# Designing a minibinder against a Bacteroidota general stress protein

The target is the general stress protein FMN-binding split barrel domain-containing protein from Bacteroidota.

Target sequence: MKKASLKTIAEKMKDLDFCMMTTTDGKQVVHSRPMSNNGKVEYDGDSWFFTFEDSNKVRQIEKDDKVSLVYQTDDMLFIECYGSASITTDKKILEDKWVDGLEQWFPEGIETPGICLIKVTSKRVTFWHKEEEGEYVSS

Starting binder sequence: MTRDEILQALLAIWRRFKKAHGIRPSEATARYRLEKQLDWTDENRPELTAEEIIRIGALFQLAMYN

Computed backbone of the complex, before any changes:
């Protein structure tokens, strides 16, 4: 596997939106669901997802913070991010990460009852893009 | 389909998701969130078919609760 810089990963990521996020329930069972990164975000090693505090994924992350994010495009780009997740309800962070259009799902904005953010900090990001491949490993 | 019929269809889908995936929120919580998300009337419905609205709502429920 060729070594890739964070800048290379960010370029591959720049137009991606949806991924499958996989979490564990602490009993050697894994669960996956689609998640949106809320559109065009400059990737810096962290991925951010709005969700509800009372979701299964949040409970699972609180038990075991290991997560995988998988992206796929029609352009033969595949990305797997392995990392650690944390949960925040900090209003300043919610405001900072808010994107117009999210009102469709969170009608009261960052004041929507139960809203939170998941932060996934990457430890390893691997991509396959046609015949190209690379892997970024954080310290 | 009317707005009320779409709401009931989404609640039926949510009940199946809750049973299948052990989704934690109560039906009252799910109804409240759906009522707020379906922020339109039959007279000003989004330019989507009822089937499209239901499909998008079901995917959102799976993504946000699972």
């Amino acid at each position: 596997m060729k070594k890739a810089s964070l800048k290379t990963i960010a370029e591959k990521m720049k137009d991606l939106d949806f991924c499958m996020m996989t979490t564990t329930d602490g009993k050697q069972v894994v669960h996956s669901r689609p998640m949106s990164n809320n559109g065009k975000v400059e990737y810096d090693g962290d991925s951010w997802f709005f969700t509800f505090e009372d979701s299964n994924k949040v409970r699972q992350i609180e038990k075991d913070d290991k997560v995988s994010l998988v992206y796929q495009t029609d352009d033969m780009l595949f990305i797997e991010c392995y990392g650690s997740a944390s949960i925040t309800t900090d209003k300043k962070i919610l405001e900072d990460k808010w994107v117009d259009g999210l009102e469709q799902w969170f009608p009261e904005g960052i004041e929507t009852p139960g809203i939170c953010l998941i932060k996934v900090t990457s430890k390893r990001v691997t991509f396959w893009h046609k015949e190209e491949e690379g892997e970024y490993v954080s310290s | 389909m009317t707005r009320d019929e779409i709401l009931q269809a989404l609640l039926a889908i949510w009940r199946r998701f809750k049973k299948a995936h052990g989704i934690r929120p109560s039906e009252a919580t799910a109804r409240y969130r759906l009522e707020k998300q379906l922020d339109w009337t039959d007279e000003n419905r989004p330019e989507l078919t009822a089937e499209e609205i239901i499909r998008i709502g079901a995917l959102f429920q799976l993504a946000m609760y699972n």

All structures and outcomes here are computed predictions, and none has been confirmed by experiment.

## Step 1

The first substitutions are Gln37→Met and Tyr65→Phe. Binder Gln37, in helix 2, touches target Pro107 and hydrogen-bonds to the Trp105 backbone, while Tyr65, in helix 3, shares a backbone hydrogen bond with target Asn56.

Predicted binding is greatly improved, and this variant becomes the running best. Phe65 keeps the backbone bond and packs against target Phe52, Met37 only grazes the target, and binder Trp40 gains contact with target Glu103 and Gln104. The aromatic pairing plausibly helps, though neither substitution is tested alone.

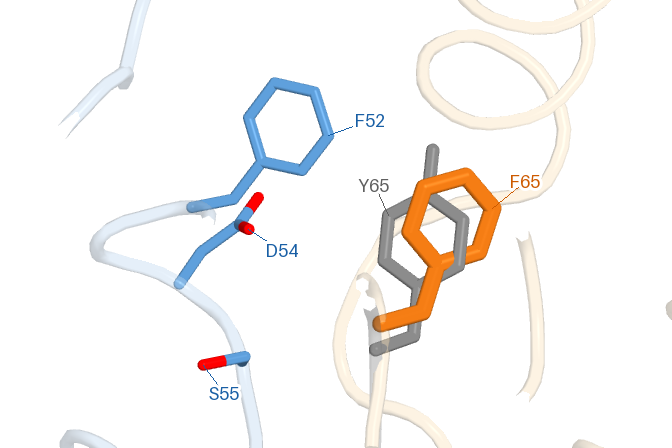
Tyr65→Phe, with the old side chain gray, the new one orange, and target Phe52, Asp54 and Ser55 blue. These views use one predicted model apiece and draw its polar contacts as dashes; the text counts only contacts that most of the models share.

## Step 2

Arg33→Val, Trp40→Tyr and Asn66→Gln come next. In helix 2, binder Arg33 lies against target Phe52 and forms a salt bridge with Asp54, while Trp40 covers target Glu103, Gln104 and Pro107. The terminal Asn66 hydrogen-bonds to the target's Arg33, Asn56 and Lys57.

Predicted binding is sharply reduced. The binder shifts, Val33 hardly reaches the target, and Tyr40 meets target Gly101 and Gln104, while Gln66 keeps most contacts. The lost salt bridge is a likely contributor.

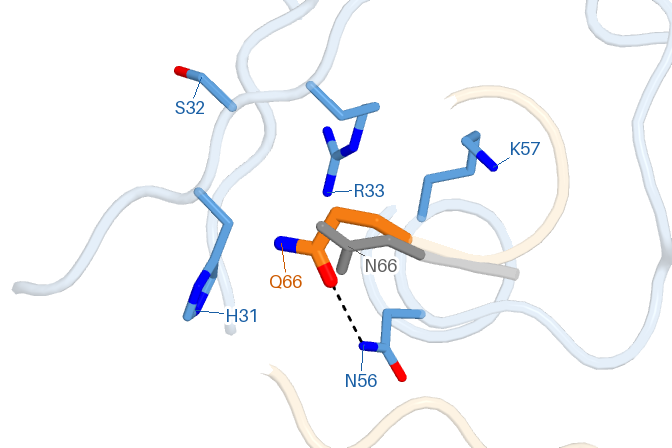
Asn66→Gln beside target His31, Ser32, Arg33, Asn56 and Lys57.

## Step 3

Arg33→Lys alone replaces the binder's partner for target Phe52 and Asp54.

The result is greatly reduced predicted binding. Lys33 still touches Phe52, but hydrogen-bonds to the backbone of target Pro113 and forms no salt bridge. Positive charge alone seems insufficient: pairing with Asp54 probably takes arginine's reach and broad guanidinium group.

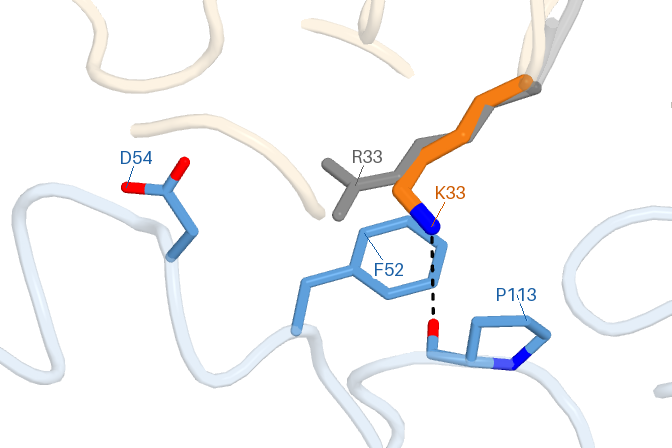
Binder Arg33→Lys with target Phe52, Asp54 and Pro113.

## Step 4

This step combines Met37→Leu, Met64→Asp and Asn66→Asp. Met37 grazes target Gln104 and Pro107, Met64 nestles among target Thr51, Phe52, Trp105 and Phe106, and Asn66 bonds to target Arg33, Asn56 and Lys57.

Predicted binding is severely reduced, and the binder cannot be placed reliably. Burying a carboxylate among aromatic rings at position 64 is a plausible cause, but there are no dependable contacts to confirm it.

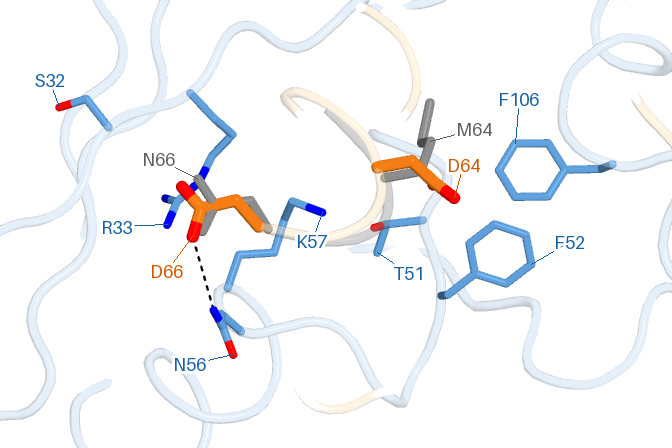
Met64→Asp and Asn66→Asp with target Arg33, Thr51, Phe52, Asn56, Lys57 and Phe106.

## Step 5

Arg45→Tyr changes a loop residue that brushes target Gln104. Ala63→Asp changes a helix 3 residue that rests on target Pro34 and bonds through its backbone to Lys57.

Together they leave predicted binding much reduced. Tyr45 makes no lasting contact, while Asp63 meets target Met35 and bonds to the Ser36 backbone. That bond may not repay the cost of stripping water from a charged group.

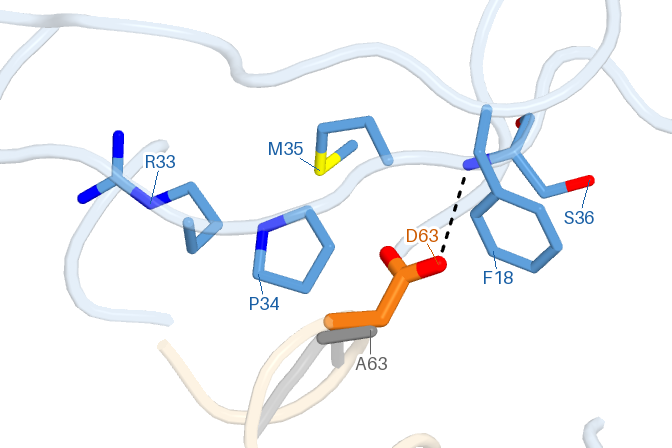
Ala63→Asp near target Phe18, Pro34, Met35 and Ser36.

## Step 6

Thr29→Ile and Arg33→Ile both lie in helix 2. Binder Thr29 skims target Asp54, the salt-bridge partner of binder Arg33.

Predicted binding is greatly reduced. Ile29 has no stable contact, and Ile33 preserves only the packing against target Phe52. As with lysine, binder Arg24 picks up a salt bridge to Asp54, apparently an inadequate replacement.

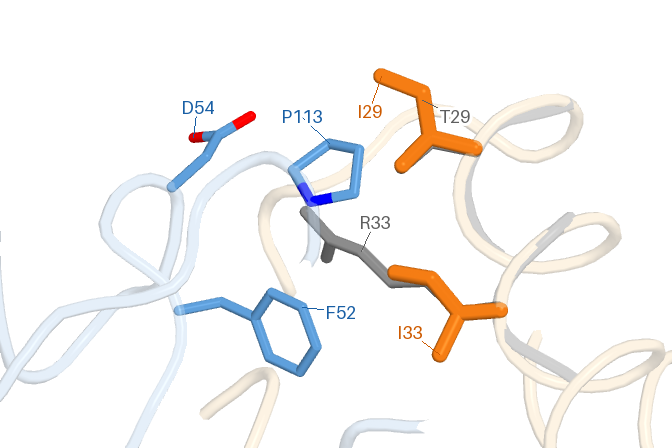
Binder Arg33→Ile and Thr29→Ile with target Phe52, Asp54 and Pro113.

## Step 7

The substitutions are Ile23→Val, Arg45→Tyr and Ile56→Ala. Loop residues Ile23 and Arg45 lightly touch target Asn56 and Gln104, respectively, while Ile56 in helix 3 leans on target Gln104 and Trp105.

Predicted binding is reduced. Val23 remains peripheral, Tyr45 finds no steady partner, and Ala56 scarcely reaches Trp105. Lost hydrophobic bulk at position 56 may be responsible.

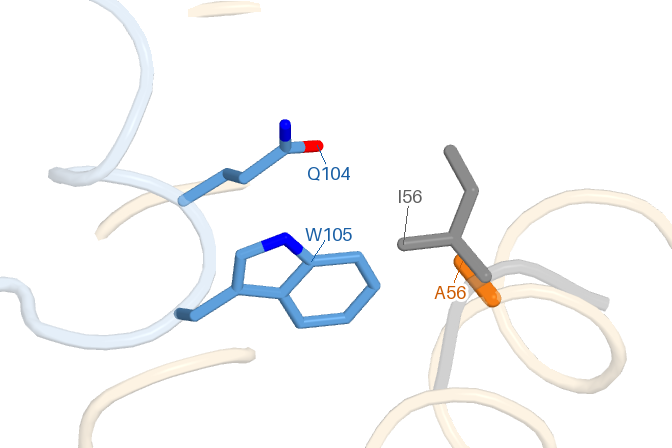
Ile56→Ala beside target Gln104 and Trp105.

## Step 8

Trp14→Phe alters a helix 1 residue with no persistent target contact.

Predicted binding is improved, and Phe14 joins the running best. It makes no steady contact either, but binder Pro25 now meets target Asp54, and binder Lys36 meets target Glu108. The effect seems indirect, perhaps through a small adjustment in how the helices pack.

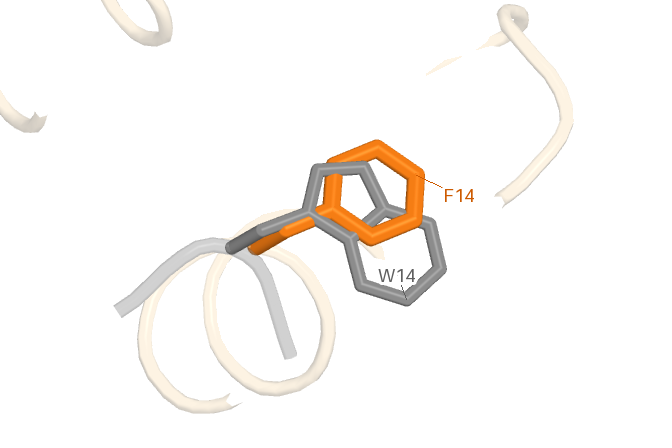
Trp14→Phe, with no target residue close enough to be drawn.

## Step 9

Arg45→Trp accompanies Phe65→His. Arg45 brushes target Gln104, and Phe65 lies against target Phe52.

This pair greatly reduces predicted binding. Trp45 has no lasting contact, and His65 keeps the backbone bond to target Asn56 but loses Phe52. As step 1 suggests, a nonpolar ring seems to suit position 65 better than a polar one.

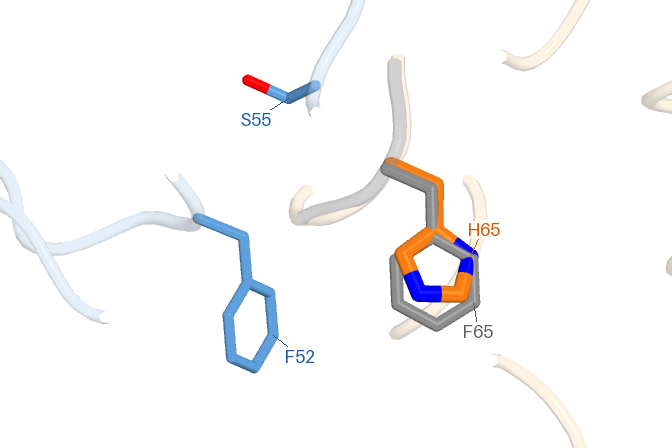
Phe65→His with target Phe52 and Ser55.

## Step 10

Asn66→Tyr enlarges the binder's last residue, which bonds to target Arg33, Asn56 and Lys57.

Predicted binding is essentially unchanged, so Asn66 stays. Tyr66 retains the backbone bonds and adds contacts with target His31 and Ser32. These bring no evident gain, suggesting that the backbone matters most here.

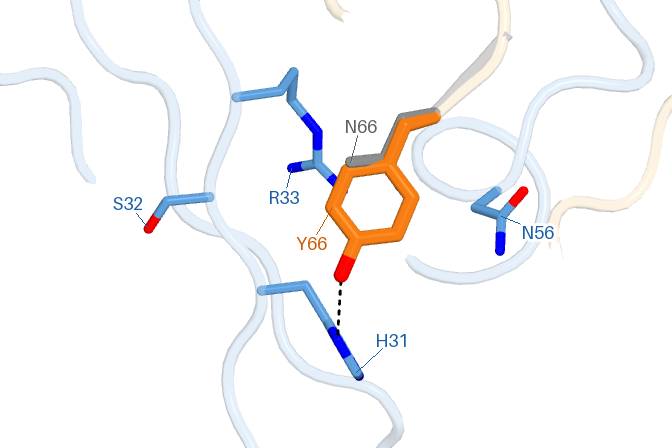
Asn66→Tyr beside target His31, Ser32, Arg33 and Asn56.

## Step 11

Met37→Gln restores the starting residue, alongside Asp42→Arg and Ala63→Met. Met37 grazes target Gln104 and Pro107, Asp42 has no stable contact, and Ala63 rests on target Pro34.

Predicted binding is improved, and all three enter the running best. Gln37 bonds to the backbone of target Gln104, Arg42 stays unengaged, and Met63 spans target Phe18, Pro34 and Trp105. A flexible nonpolar chain probably fills this patch better than alanine, although its contribution is not isolated.

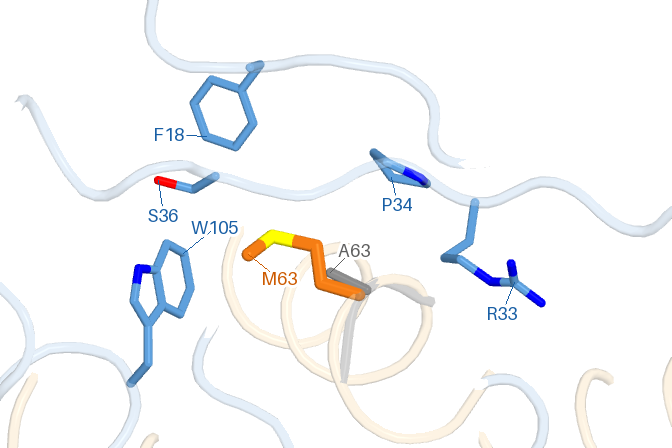
Ala63→Met among target Phe18, Pro34 and Trp105.

## Step 12

Arg24→Asn, Trp40→Val and Asn66→Val are made together. Loop residue Arg24 lies along target Asp54, Asn56 and Arg59; Trp40 covers target Glu103, Gln104 and Pro107; and Asn66 bonds to target Arg33, Asn56 and Lys57.

The outcome is reduced predicted binding. Asn24 makes hydrogen bonds but loses the packing, Val40 no longer reaches Glu103, and Val66 gives up its bonds to Asn56. Any of these losses could contribute.

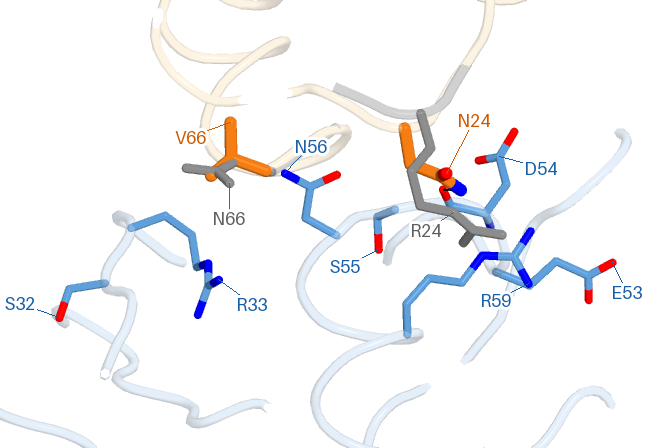
Arg24→Asn and Asn66→Val with target Arg33, Asp54, Asn56 and Arg59.

## Step 13

Helix 3 receives Phe60→Val, Leu62→Phe and Phe65→Thr. Both phenylalanines touch target Phe52, Phe60 also meets target Trp105, and Leu62 rests on target Pro34.

Predicted binding is reduced. Phe62 adds contact with target Arg33 and Val60 retains Trp105, but neither Val60 nor Thr65 packs against Phe52. Uncovering that ring is the likely cost.

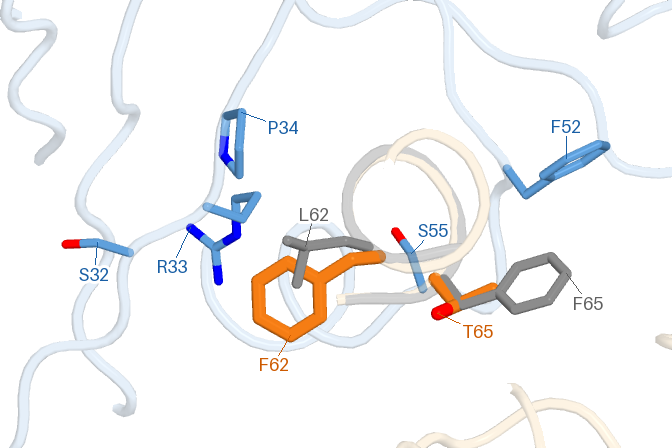
Phe65→Thr and Leu62→Phe near target Arg33, Pro34 and Phe52.

## Step 14

Met63→Tyr and Met64→Leu alter neighboring residues. Met63 contacts target Phe18, Pro34 and Trp105, and Met64 contacts target Thr51, Phe52, Trp105 and Phe106.

With this pair, predicted binding is reduced. Tyr63 keeps the same partners, but Leu64 loses Trp105, and binder Leu59 leaves target Phe18 and Pro34. The rigid tyrosine may crowd Leu59, or leucine may lack methionine's reach.

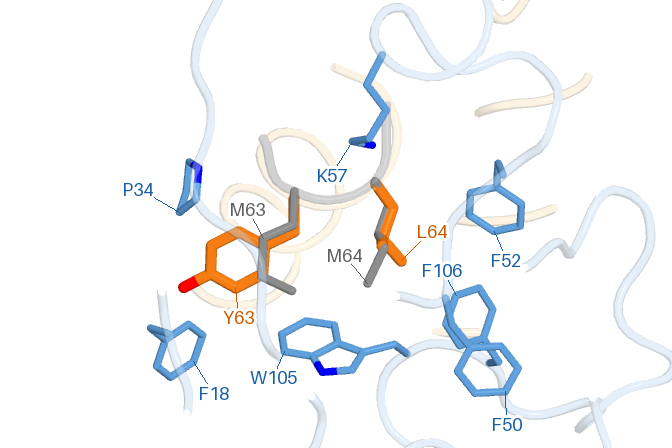
Met63→Tyr and Met64→Leu among target Phe18, Pro34, Phe52, Trp105 and Phe106.

## Step 15

Gly22→Gln changes a loop residue that skims target Asn56, and Asn66→Asp puts a charged side chain beside target Arg33.

Predicted binding is about the same, and neither is kept. Gln22 stays marginal, while Asp66 trades a backbone hydrogen bond to that arginine for a salt bridge, perhaps an even exchange. This tolerance makes Asp66 an unlikely cause of the result in step 4.

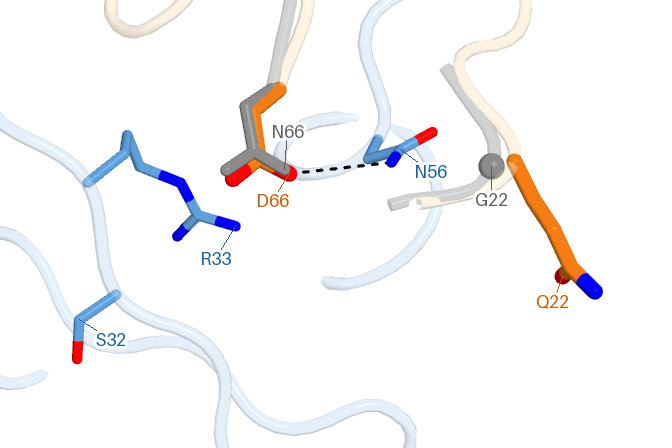
Asn66→Asp and Gly22→Gln with target Ser32, Arg33 and Asn56.

## Step 16

Next come Arg24→Met, Leu62→Arg and Asn66→His. Arg24 touches target Asp54, Asn56 and the like-charged Arg59; Leu62 meets target Pro34; and Asn66 bonds to target Arg33, Asn56 and Lys57.

Predicted binding is effectively unchanged, and the running best stands. Arg62 and His66 preserve their predecessors' contacts, while Met24 retains only Arg59. Relief of charge repulsion may offset its lost contacts.

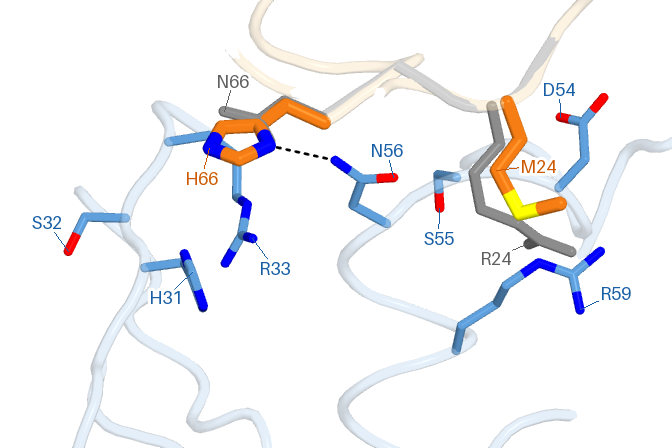
Asn66→His and Arg24→Met near target Arg33, Asp54, Asn56 and Arg59.

## Step 17

This variant carries Ile23→Gln, Arg33→Glu and Gln37→Gly. Ile23 grazes target Asn56, binder Arg33 pairs with target Asp54, and Gln37 bonds to the backbone of target Gln104.

Predicted binding is drastically reduced, with no trustworthy arrangement of the complex. Glu33 would be expected to repel Asp54, and glycine could also loosen helix 2.

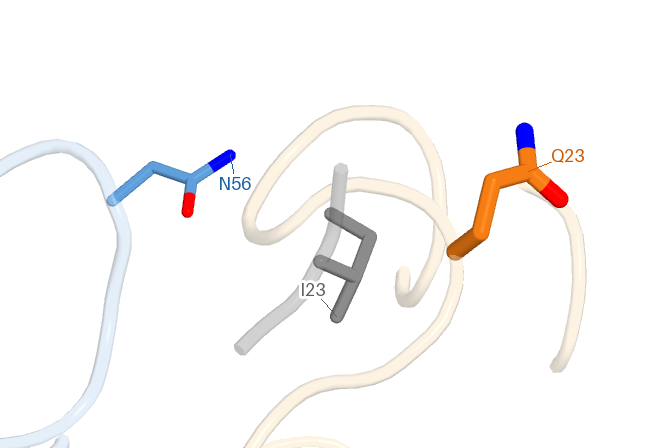
Ile23→Gln near target Asn56, with the variant overlaid on the running best's pose.

## Step 18

Met63→Val and Phe65→Ser shorten two side chains in helix 3. Met63 spans target Phe18, Pro34 and Trp105, and Phe65 meets target Phe52.

The variant shows greatly reduced predicted binding. Val63 packs only against target Pro34 and Met35, and Ser65 loses Phe52. Both keep their backbone bonds, which points to lost packing against the target's aromatic rings.

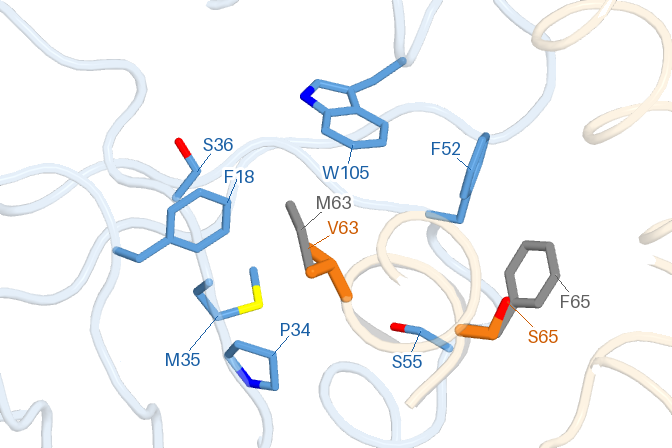
Met63→Val and Phe65→Ser with target Phe18, Pro34, Met35, Phe52 and Trp105.

## Step 19

Met64→His changes the binder residue enclosed by target Thr51, Phe52, Trp105 and Phe106.

Predicted binding is roughly unchanged, so Met64 remains. His64 touches the same residues and hydrogen-bonds to target Thr51 and the Phe50 backbone. The pocket seems to accept a polar side chain that fills it and finds bonding partners.

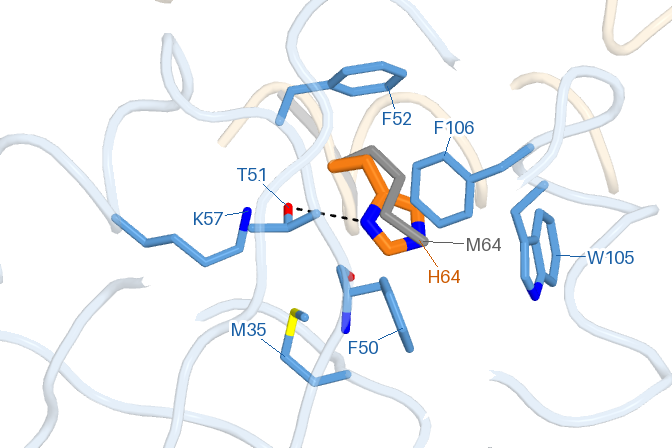
Met64→His among target Phe50, Thr51, Phe52, Trp105 and Phe106.

## The final design and what the target wants

The overall best is the design from step 11, whose predicted binding is greatly improved over the start. It carries Trp14→Phe, Asp42→Arg, Ala63→Met and Tyr65→Phe.

Final binder sequence: MTRDEILQALLAIFRRFKKAHGIRPSEATARYRLEKQLDWTRENRPELTAEEIIRIGALFQLMMFN

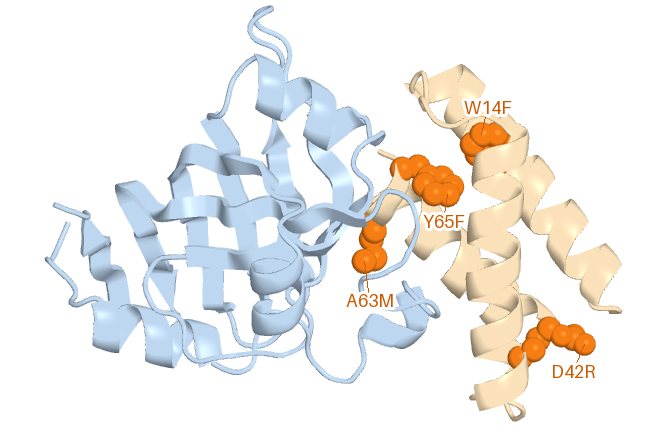
The final complex, with the target pale blue, the binder pale orange, and side chains that differ from the start as orange spheres.

The predictions favor arginine at binder position 33, lying against target Phe52 and pairing with Asp54; even lysine cannot stand in. They also favor a well-filled nonpolar face on helix 3: Phe60 and Phe65 against target Phe52, Ile56 against target Trp105, and Met63 across target Phe18, Pro34 and Trp105. Methionine or histidine suits the pocket at position 64. Away from the interface, phenylalanine is preferred to tryptophan at position 14. Position 66 accepts varied side chains when its backbone bonds to target Asn56 and Lys57 survive.

Beyond replacing binder Arg33, the changes the predictions discourage are aspartate at 63 or 64, small side chains at 40, 56, 60 or 63, and polar ones at 65. These preferences come from combined substitutions, so they are firmer as a pattern than at any single position.